The target is the nucleoside diphosphate kinase regulator from Pyxidicoccus.

Target sequence: MHTPHTVAVTEFDLERLQRVLDLHGDTSHPESVEALEWKLSKALVTHPEAAPASLVTMNSTVLFEDEGKGEFQQVTLSYPKDAQGAPGRVSVLAPVGVALLGLSAGQRVELEVPGGRKRRLRVVAVPYQPEAAGHFHL

Starting minibinder sequence: NLPPGIVSRKEVARIAVETGMATLPLSEEQRARRREILARALALKDDDVDIDAVYAELRRVAQ

Predicted complex (target, then binder):
């Protein structure tokens, strides 16, 4: 029996993410847009100053494990315009980005890749979270 | 959309230890204990590094 993940989003990120959804609602990312909408509809909303340091927020650097491969990766979760051509950044509209948003360290998520295969990712740590660093305007 | 490059388990351990050294108000004793944790991880083959154990040790040092 699955226990649903409880995910969270800051009020600041939610407002910006709603604008992202408004801008990309008719674009080439229909599955990611739908997944993001669903995630935000289920998320607990928190103040940025109250966000636990382990929470994956926008502009956080996230260390995660791809459990099927036993490989570790570090990405910065970014808004789409900031991820374009930027090494180490992943767009929140990319499958990995949608999947990681709102998770906390220790939580896992499955995502489906082209070809019908599934990847199981585990958030290991959030080495940089803007809110924990006092960077509330990113 | 491209994922960043894969990081080794030794590099994960280094990130964990060194980020805390730069950001946390650690005593010299706590800093020494963190360096020992990293040294033990670096002495292993990469595949033998247990990242969950590294983070657990780091949490104990913070007490």
């Amino acid at each position: 029996m699955h226990t649903p993940h409880t995910v969270a989003v800051t009020e600041f990120d939610l407002e910006r993410l709603q604008r992202v959804l408004d801008l990309h609602g008719d674009t080439s990312h229909p599955e990611s847009v739908e997944a993001l909408e669903w995630k935000l509809s289920k998320a607990l909303v928190t103040h940025p100053e109250a966000a636990p340091a382990s929470l994956v927020t926008m502009n956080s650097t996230v260390l995660f494990e791809d459990e099927g491969k036993g490989e570790f990766q570090q990405v910065t979760l970014s808004y789409p315009k900031d991820a374009q051509g930027a090494p180490g950044r992943v767009s929140v509209l990319a499958p990995v980005g949608v999947a990681l948003l709102g998770l906390s360290a220790g939580q896992r998520v499955e995502l489906e890749v082209p070809g019908g295969r599934k990847r199981r990712l585990r958030v290991v740590a959030v080495p940089y979270q803007p809110e924990a660093a006092g960077h509330f305007h990113l | 959309n491209l994922p960043p490059g894969i990081v080794s388990r030794k590099e994960v351990a280094r990130i964990a230890v060194e980020t805390g050294m730069a950001t946390l108000p650690l005593s010299e004793e706590q800093r020494a204990r963190r360096r020992e944790i990293l040294a033990r991880a670096l002495a292993l083959k990469d595949d033998d590094v247990d990242i969950d154990a590294v983070y657990a040790e780091l949490r104990r040092v913070a007490q």

All structures and binding outcomes here are computed rather than measured.

## Candidate 1

Which way does affinity move when we change the binder's valine 12 to methionine and isoleucine 51 to glutamine?

Prediction: Upward, making this the current lead. In helix 1, the longer Met12 keeps target Leu63 and Phe72 and also reaches Val124. In helix 3, Gln51 stays against target Phe72 and adds a hydrogen bond to Glu65. These gains may outweigh the lost salt bridge between binder Asp52 and target Arg122.

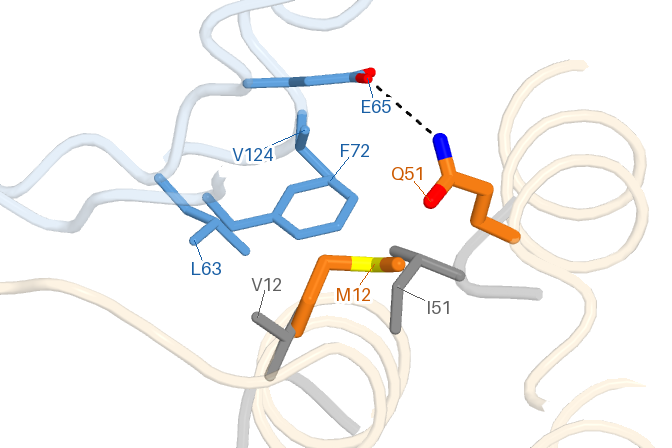
Valine 12 to methionine and isoleucine 51 to glutamine, with old side chains gray, new ones orange, and target Leu63, Glu65, Phe72 and Val124 blue. These views use one predicted model apiece and draw its polar contacts as dashes; the discussion ignores those that don't recur across predictions.

## Candidate 2

Suppose the binder takes valine 7 to proline, isoleucine 15 to threonine and arginine 59 to histidine. What happens to binding?

Prediction: It probably weakens sharply, and no reliable bound structure emerges. The lead's Val7, in a loop, forms a backbone hydrogen bond with target Phe72. Proline lacks an amide hydrogen and may disrupt that pairing.

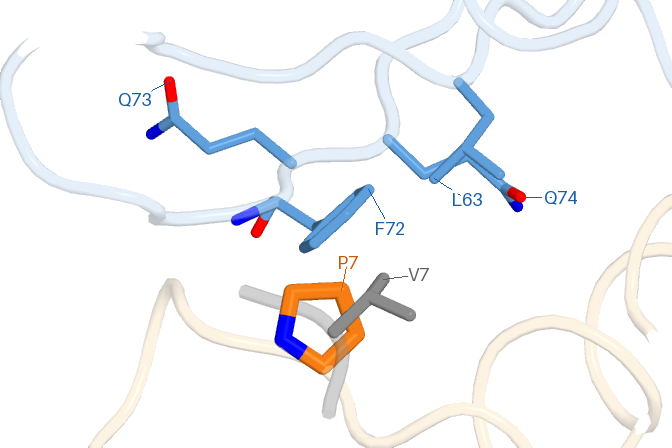
Valine 7 to proline, beside target Leu63, Phe72, Gln73 and Gln74.

## Candidate 3

Would we anticipate weaker binding from tyrosine 55 to aspartate and arginine 59 to glutamine?

Prediction: Yes, far weaker. In helix 3, Tyr55 hydrogen-bonds to target Glu65 and rests against Arg122 and Val124. Asp55 gains a salt bridge to target Arg122 but sits near the negative Glu65, a possible source of repulsion. Binder Gln59 only grazes the target.

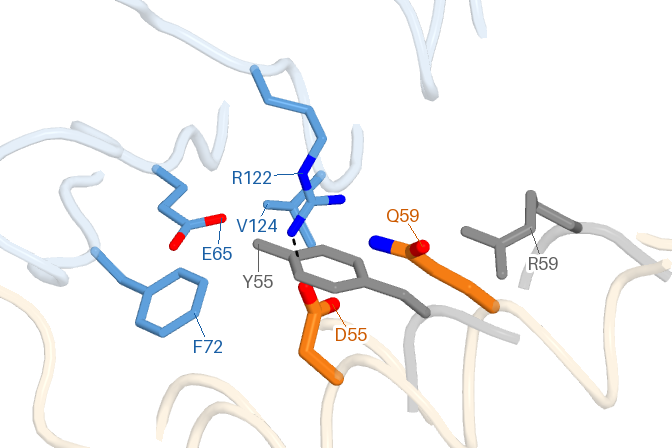
Tyrosine 55 to aspartate and arginine 59 to glutamine, with target Glu65, Phe72, Arg122 and Val124.

## Candidate 4

Is threonine 23 to valine with glutamine 51 to leucine a downgrade from the current lead?

Prediction: Yes, a large one, with the binder's placement uncertain. The lead's Thr23 touches target Ala53, and its Gln51 hydrogen-bonds to target Glu65. Leucine cannot make that bond, which may contribute.

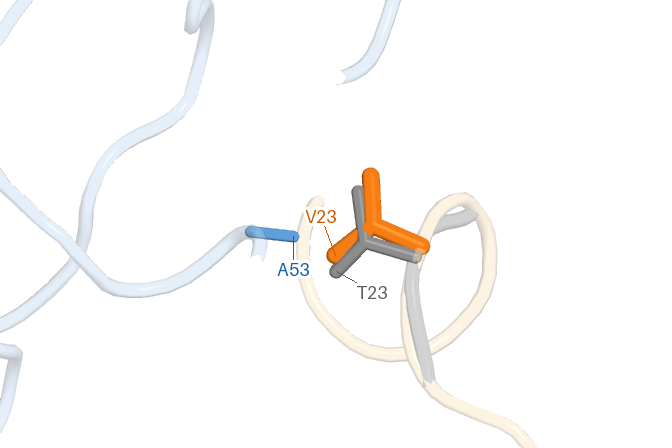
Threonine 23 to valine, overlaid on the earlier pose near target Ala53.

## Candidate 5

Should methionine 12 to valine and arginine 59 to glutamate go into the binder?

Prediction: No, they seem to undermine binding badly. Val12 no longer reaches target Val124, and Glu59 finds no lasting partner. Binder Gln51 and Tyr55 also lose their hydrogen bonds to target Glu65, so the cost may extend beyond the mutated positions.

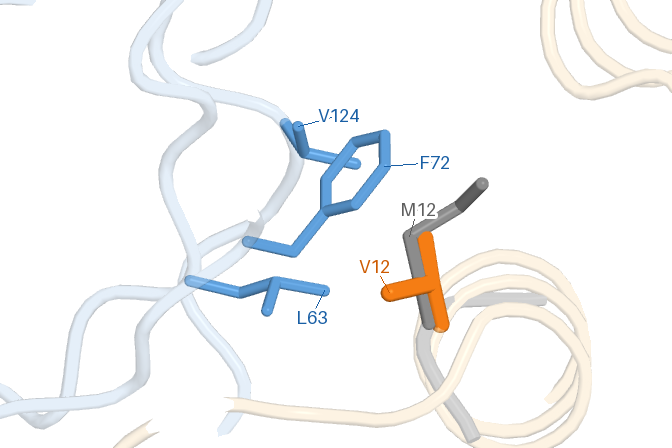
Methionine 12 to valine, with target Leu63, Phe72 and Val124.

## Candidate 6

Do isoleucine 6 to threonine and methionine 12 to isoleucine enhance affinity?

Prediction: No, it is greatly diminished, and the modelled complex is unreliable. Threonine offers less nonpolar surface to target Gln73, and isoleucine may lack methionine's reach toward target Val124.

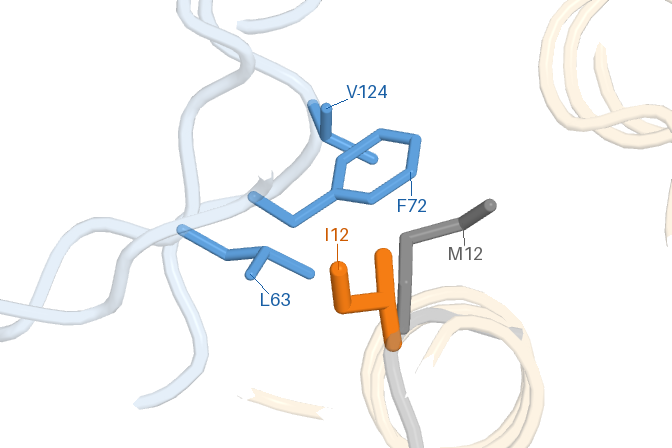
Methionine 12 to isoleucine, overlaid on the earlier pose with target Leu63, Phe72 and Val124.

## Candidate 7

Where does affinity go with threonine 19 to asparagine and arginine 59 to tyrosine?

Prediction: Steeply downward. In helix 1, Thr19 lies against target Ala125 and Pro127, whereas neither new residue holds a contact and the binder shifts. Removing binder Arg59's positive charge from beside target Arg122 apparently does not compensate.

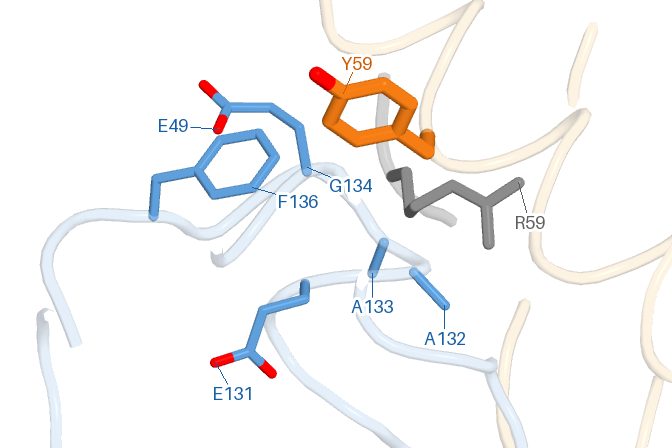
Arginine 59 to tyrosine, with the old binder overlaid on the new pose near target Glu49, Glu131 and Phe136.

## Candidate 8

Suppose we introduce methionine 12 to valine, alanine 16 to methionine and glutamine 51 to isoleucine. How does binding respond?

Prediction: It likely improves, and this becomes the current lead. In helix 1, Ala16 only brushes the target, but Met16 settles against target Val124, taking over the contact that position 12 gives up. Ile51 forfeits the hydrogen bond to target Glu65, while binder Asp52 regains its salt bridge to target Arg122.

Positions 12 and 51 are back to their starting residues, so the predicted gain over the start belongs to Met16.

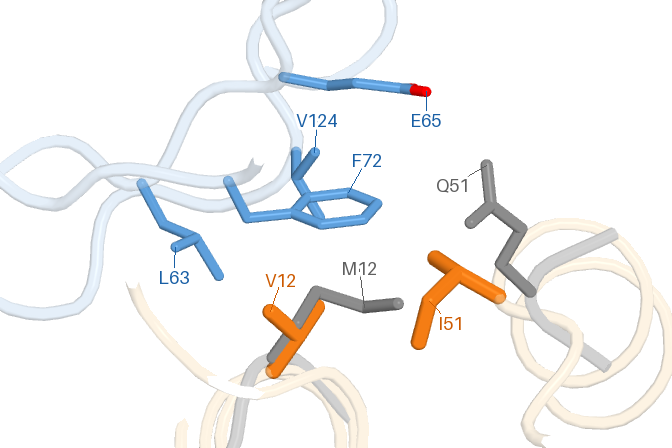
Methionine 12 to valine and glutamine 51 to isoleucine, with target Leu63, Glu65, Phe72 and Val124.

## Candidate 9

Would we expect glycine 5 to tyrosine, methionine 16 to phenylalanine and threonine 23 to leucine to weaken binding?

Prediction: Yes, severely, leaving no dependable pose. All three add bulk, and a rigid ring may fit target Val124 less well than flexible methionine, though no contacts confirm this.

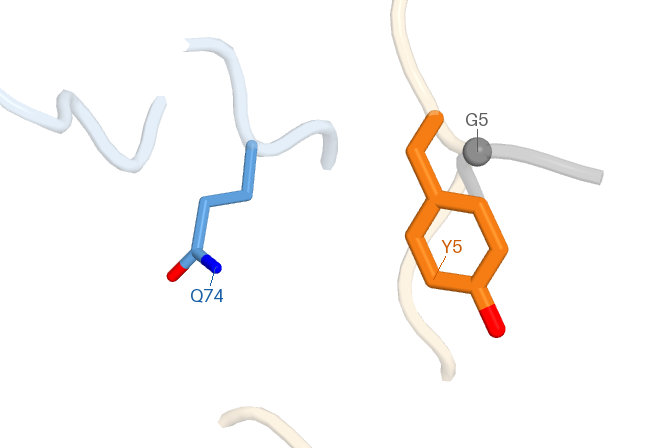
Glycine 5 to tyrosine, beside target Gln74.

## Candidate 10

Should we count valine 7 to alanine, valine 12 to leucine and isoleucine 15 to phenylalanine as a downgrade?

Prediction: Yes, a major one, and the binder cannot be placed with confidence. All three original residues touch target Leu63, and both valines touch Phe72. The replacements remain hydrophobic, suggesting that this patch also demands the proper shape.

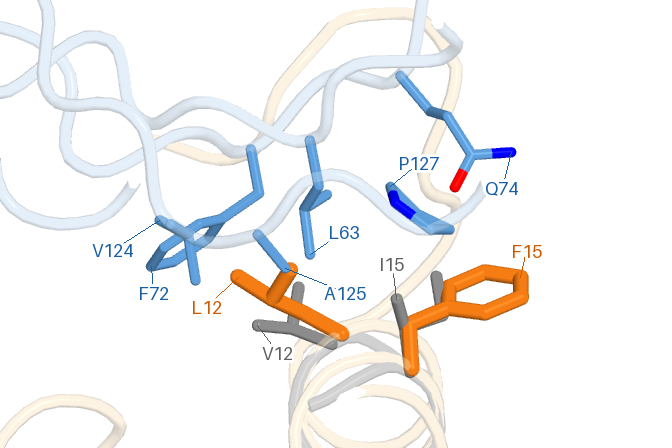
Isoleucine 15 to phenylalanine and valine 12 to leucine, overlaid on the earlier pose near target Leu63, Phe72 and Pro127.

## Candidate 11

Should we adopt arginine 34 to phenylalanine and tyrosine 55 to glutamate?

Prediction: Yes, they seem to boost binding, and both join the current lead. Tyr55 has no stable contact in the preceding lead, whereas Glu55 forms a salt bridge with target Arg122. Position 34, in helix 2, holds no target contact before or after. The bridge is a plausible explanation, but an indirect effect of binder Phe34 remains possible.

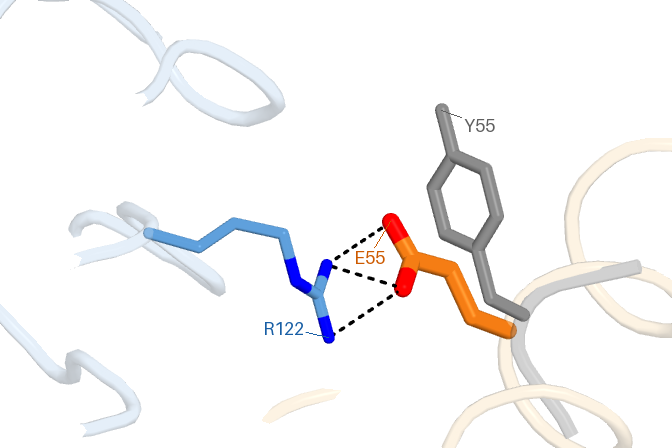
Tyrosine 55 to glutamate, with target Arg122.

## Candidate 12

Do isoleucine 15 to leucine and isoleucine 51 to alanine raise affinity above the current lead's?

Prediction: No, they lower it. Leu15 still meets target Leu63 and Pro127, and Ala51 still meets target Phe72. However, binder Val7 loses target Leu63, and binder Arg9 loses target Gly70 and Phe72, suggesting that the altered shapes loosen neighbouring contacts.

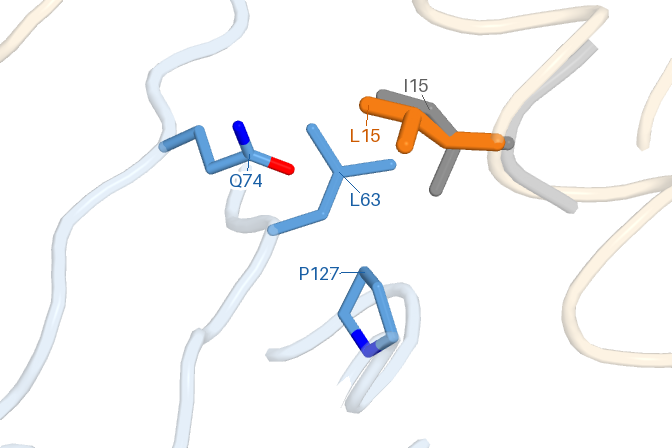
Isoleucine 15 to leucine, with target Leu63, Gln74 and Pro127.

## Candidate 13

In which direction do arginine 9 to asparagine, valine 12 to glutamate and aspartate 52 to asparagine move affinity?

Prediction: Far downward, with no trustworthy complex. Glu12 would put a charge against the target's nonpolar Leu63 and Phe72. Asn9 may be too short for arginine's hydrogen bond to the target's Gly70 backbone, and neutral Asn52 cannot form a salt bridge.

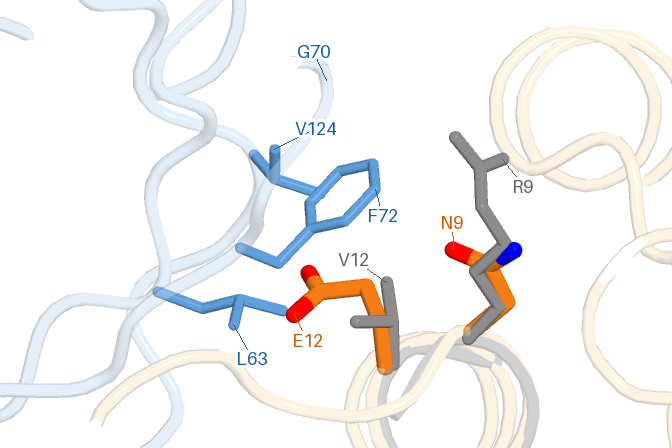
Valine 12 to glutamate and arginine 9 to asparagine, overlaid on the earlier pose with target Leu63, Gly70 and Phe72.

## Candidate 14

Suppose we change methionine 16 to leucine and threonine 19 to tyrosine. What becomes of binding?

Prediction: It probably weakens. Leu16 keeps target Val124, and Tyr19 spreads beyond target Pro127 to Ala125 and Val126. Yet binder Val7 and Thr23 lose target Leu63 and Ala53, respectively. The larger ring may gain local contact at the expense of overall fit.

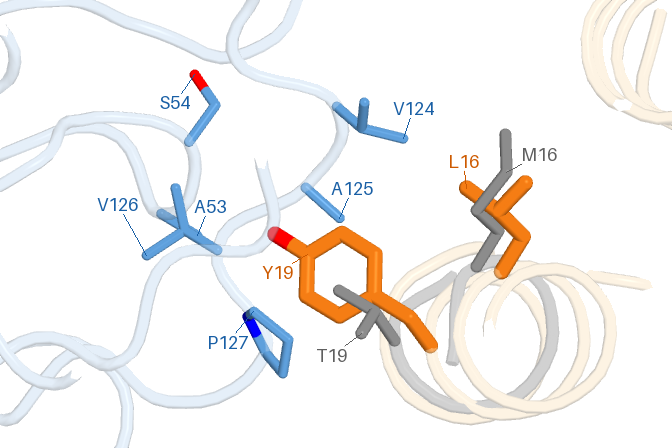
Threonine 19 to tyrosine and methionine 16 to leucine, with target Ala53 and Val124 through Pro127.

## Candidate 15

Would we anticipate a loss of binding from valine 12 to threonine and glutamate 55 to methionine?

Prediction: No, comparable binding is expected, and the current lead stays. Thr12, shaped much like valine, keeps target Leu63 and Phe72. Met55 trades the salt bridge for contact with target Val124, so that bridge appears replaceable.

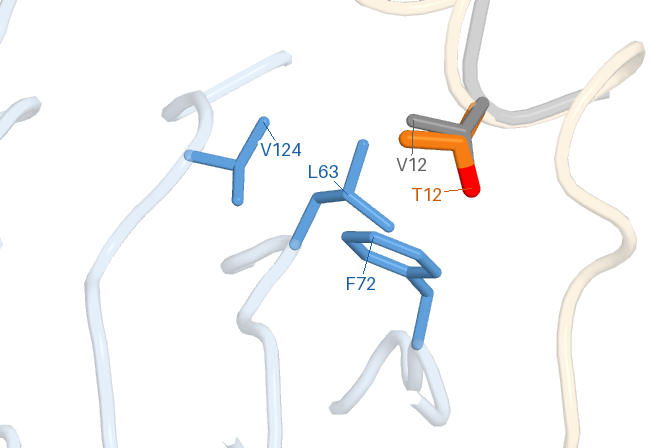
Valine 12 to threonine, with target Leu63, Phe72 and Val124.

## Candidate 16

Is the combination of isoleucine 15 to asparagine, methionine 16 to glutamate and glutamate 55 to glutamine a step down?

Prediction: Yes, a big one, with no convincing bound arrangement. Polar side chains probably suit target Leu63, Val124 and Pro127 poorly, and Gln55 lacks the charge to pair with target Arg122.

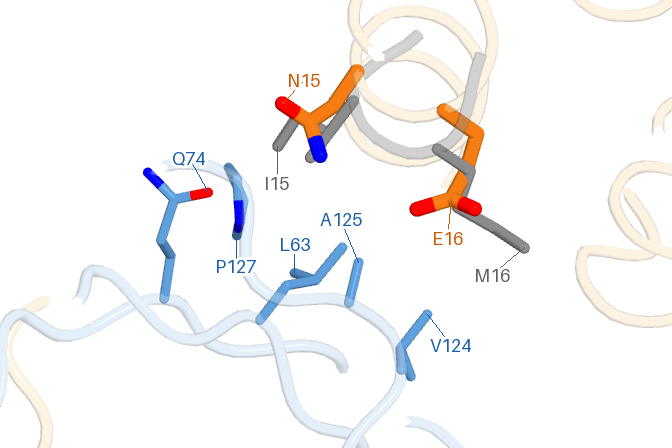
Isoleucine 15 to asparagine and methionine 16 to glutamate, with target Leu63, Val124 and Pro127.

## Candidate 17

Should the binder take arginine 9 to methionine, methionine 16 to phenylalanine and glutamate 55 to arginine?

Prediction: No, binding seems to suffer greatly, and the pose is uncertain. Met9 cannot replace arginine's hydrogen bond to target Gly70, Phe16 may crowd target Val124, and Arg55 may repel target Arg122. Their effects cannot be separated.

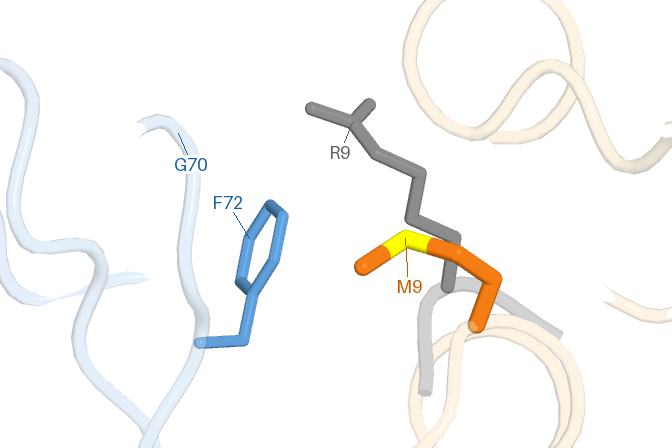
Arginine 9 to methionine, with target Gly70 and Phe72.

## What the predictions favor

Candidate 11 is the best design, with far better predicted binding than the start. It carries alanine 16 to methionine, arginine 34 to phenylalanine and tyrosine 55 to glutamate.

Final sequence: NLPPGIVSRKEVARIMVETGMATLPLSEEQRARFREILARALALKDDDVDIDAVEAELRRVAQ

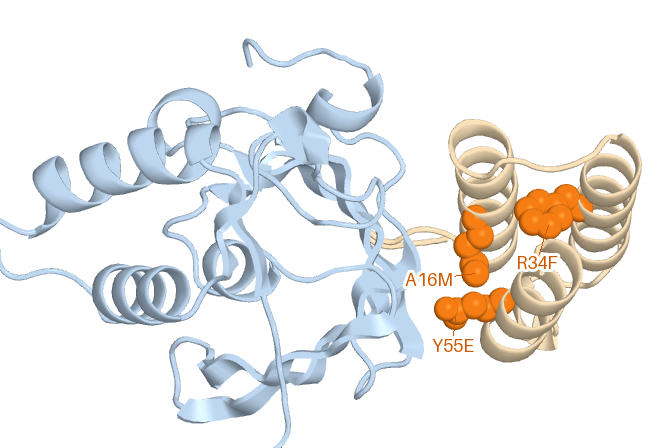
The final complex, with the target pale blue, the binder pale orange and side chains that differ from the start as orange spheres.

The predictions favor closely fitted nonpolar cover for Leu63, Phe72 and Val124 on the target's strands. Binder Val7, Val12, Ile15 and Ile51 supply branched side chains, while flexible Met16 reaches target Val124. Small Thr19 and Thr23 on the binder meet the target's loops at Pro127 and Ala53.

Around this patch, the binder's Val7 pairs backbones with target Phe72, its Arg9 hydrogen-bonds to target Gly70, and its acidic Asp52 and Glu55 engage target Arg122. Threonine at binder position 12 and methionine at 55 are tolerated together.

The warnings come from combined mutations, so each is tentative. In the binder, the predictions disfavor proline at 7, charge at 12 or 16, polar residues at 15, aromatic rings at 15, 16 or 19, and positive charge at 55.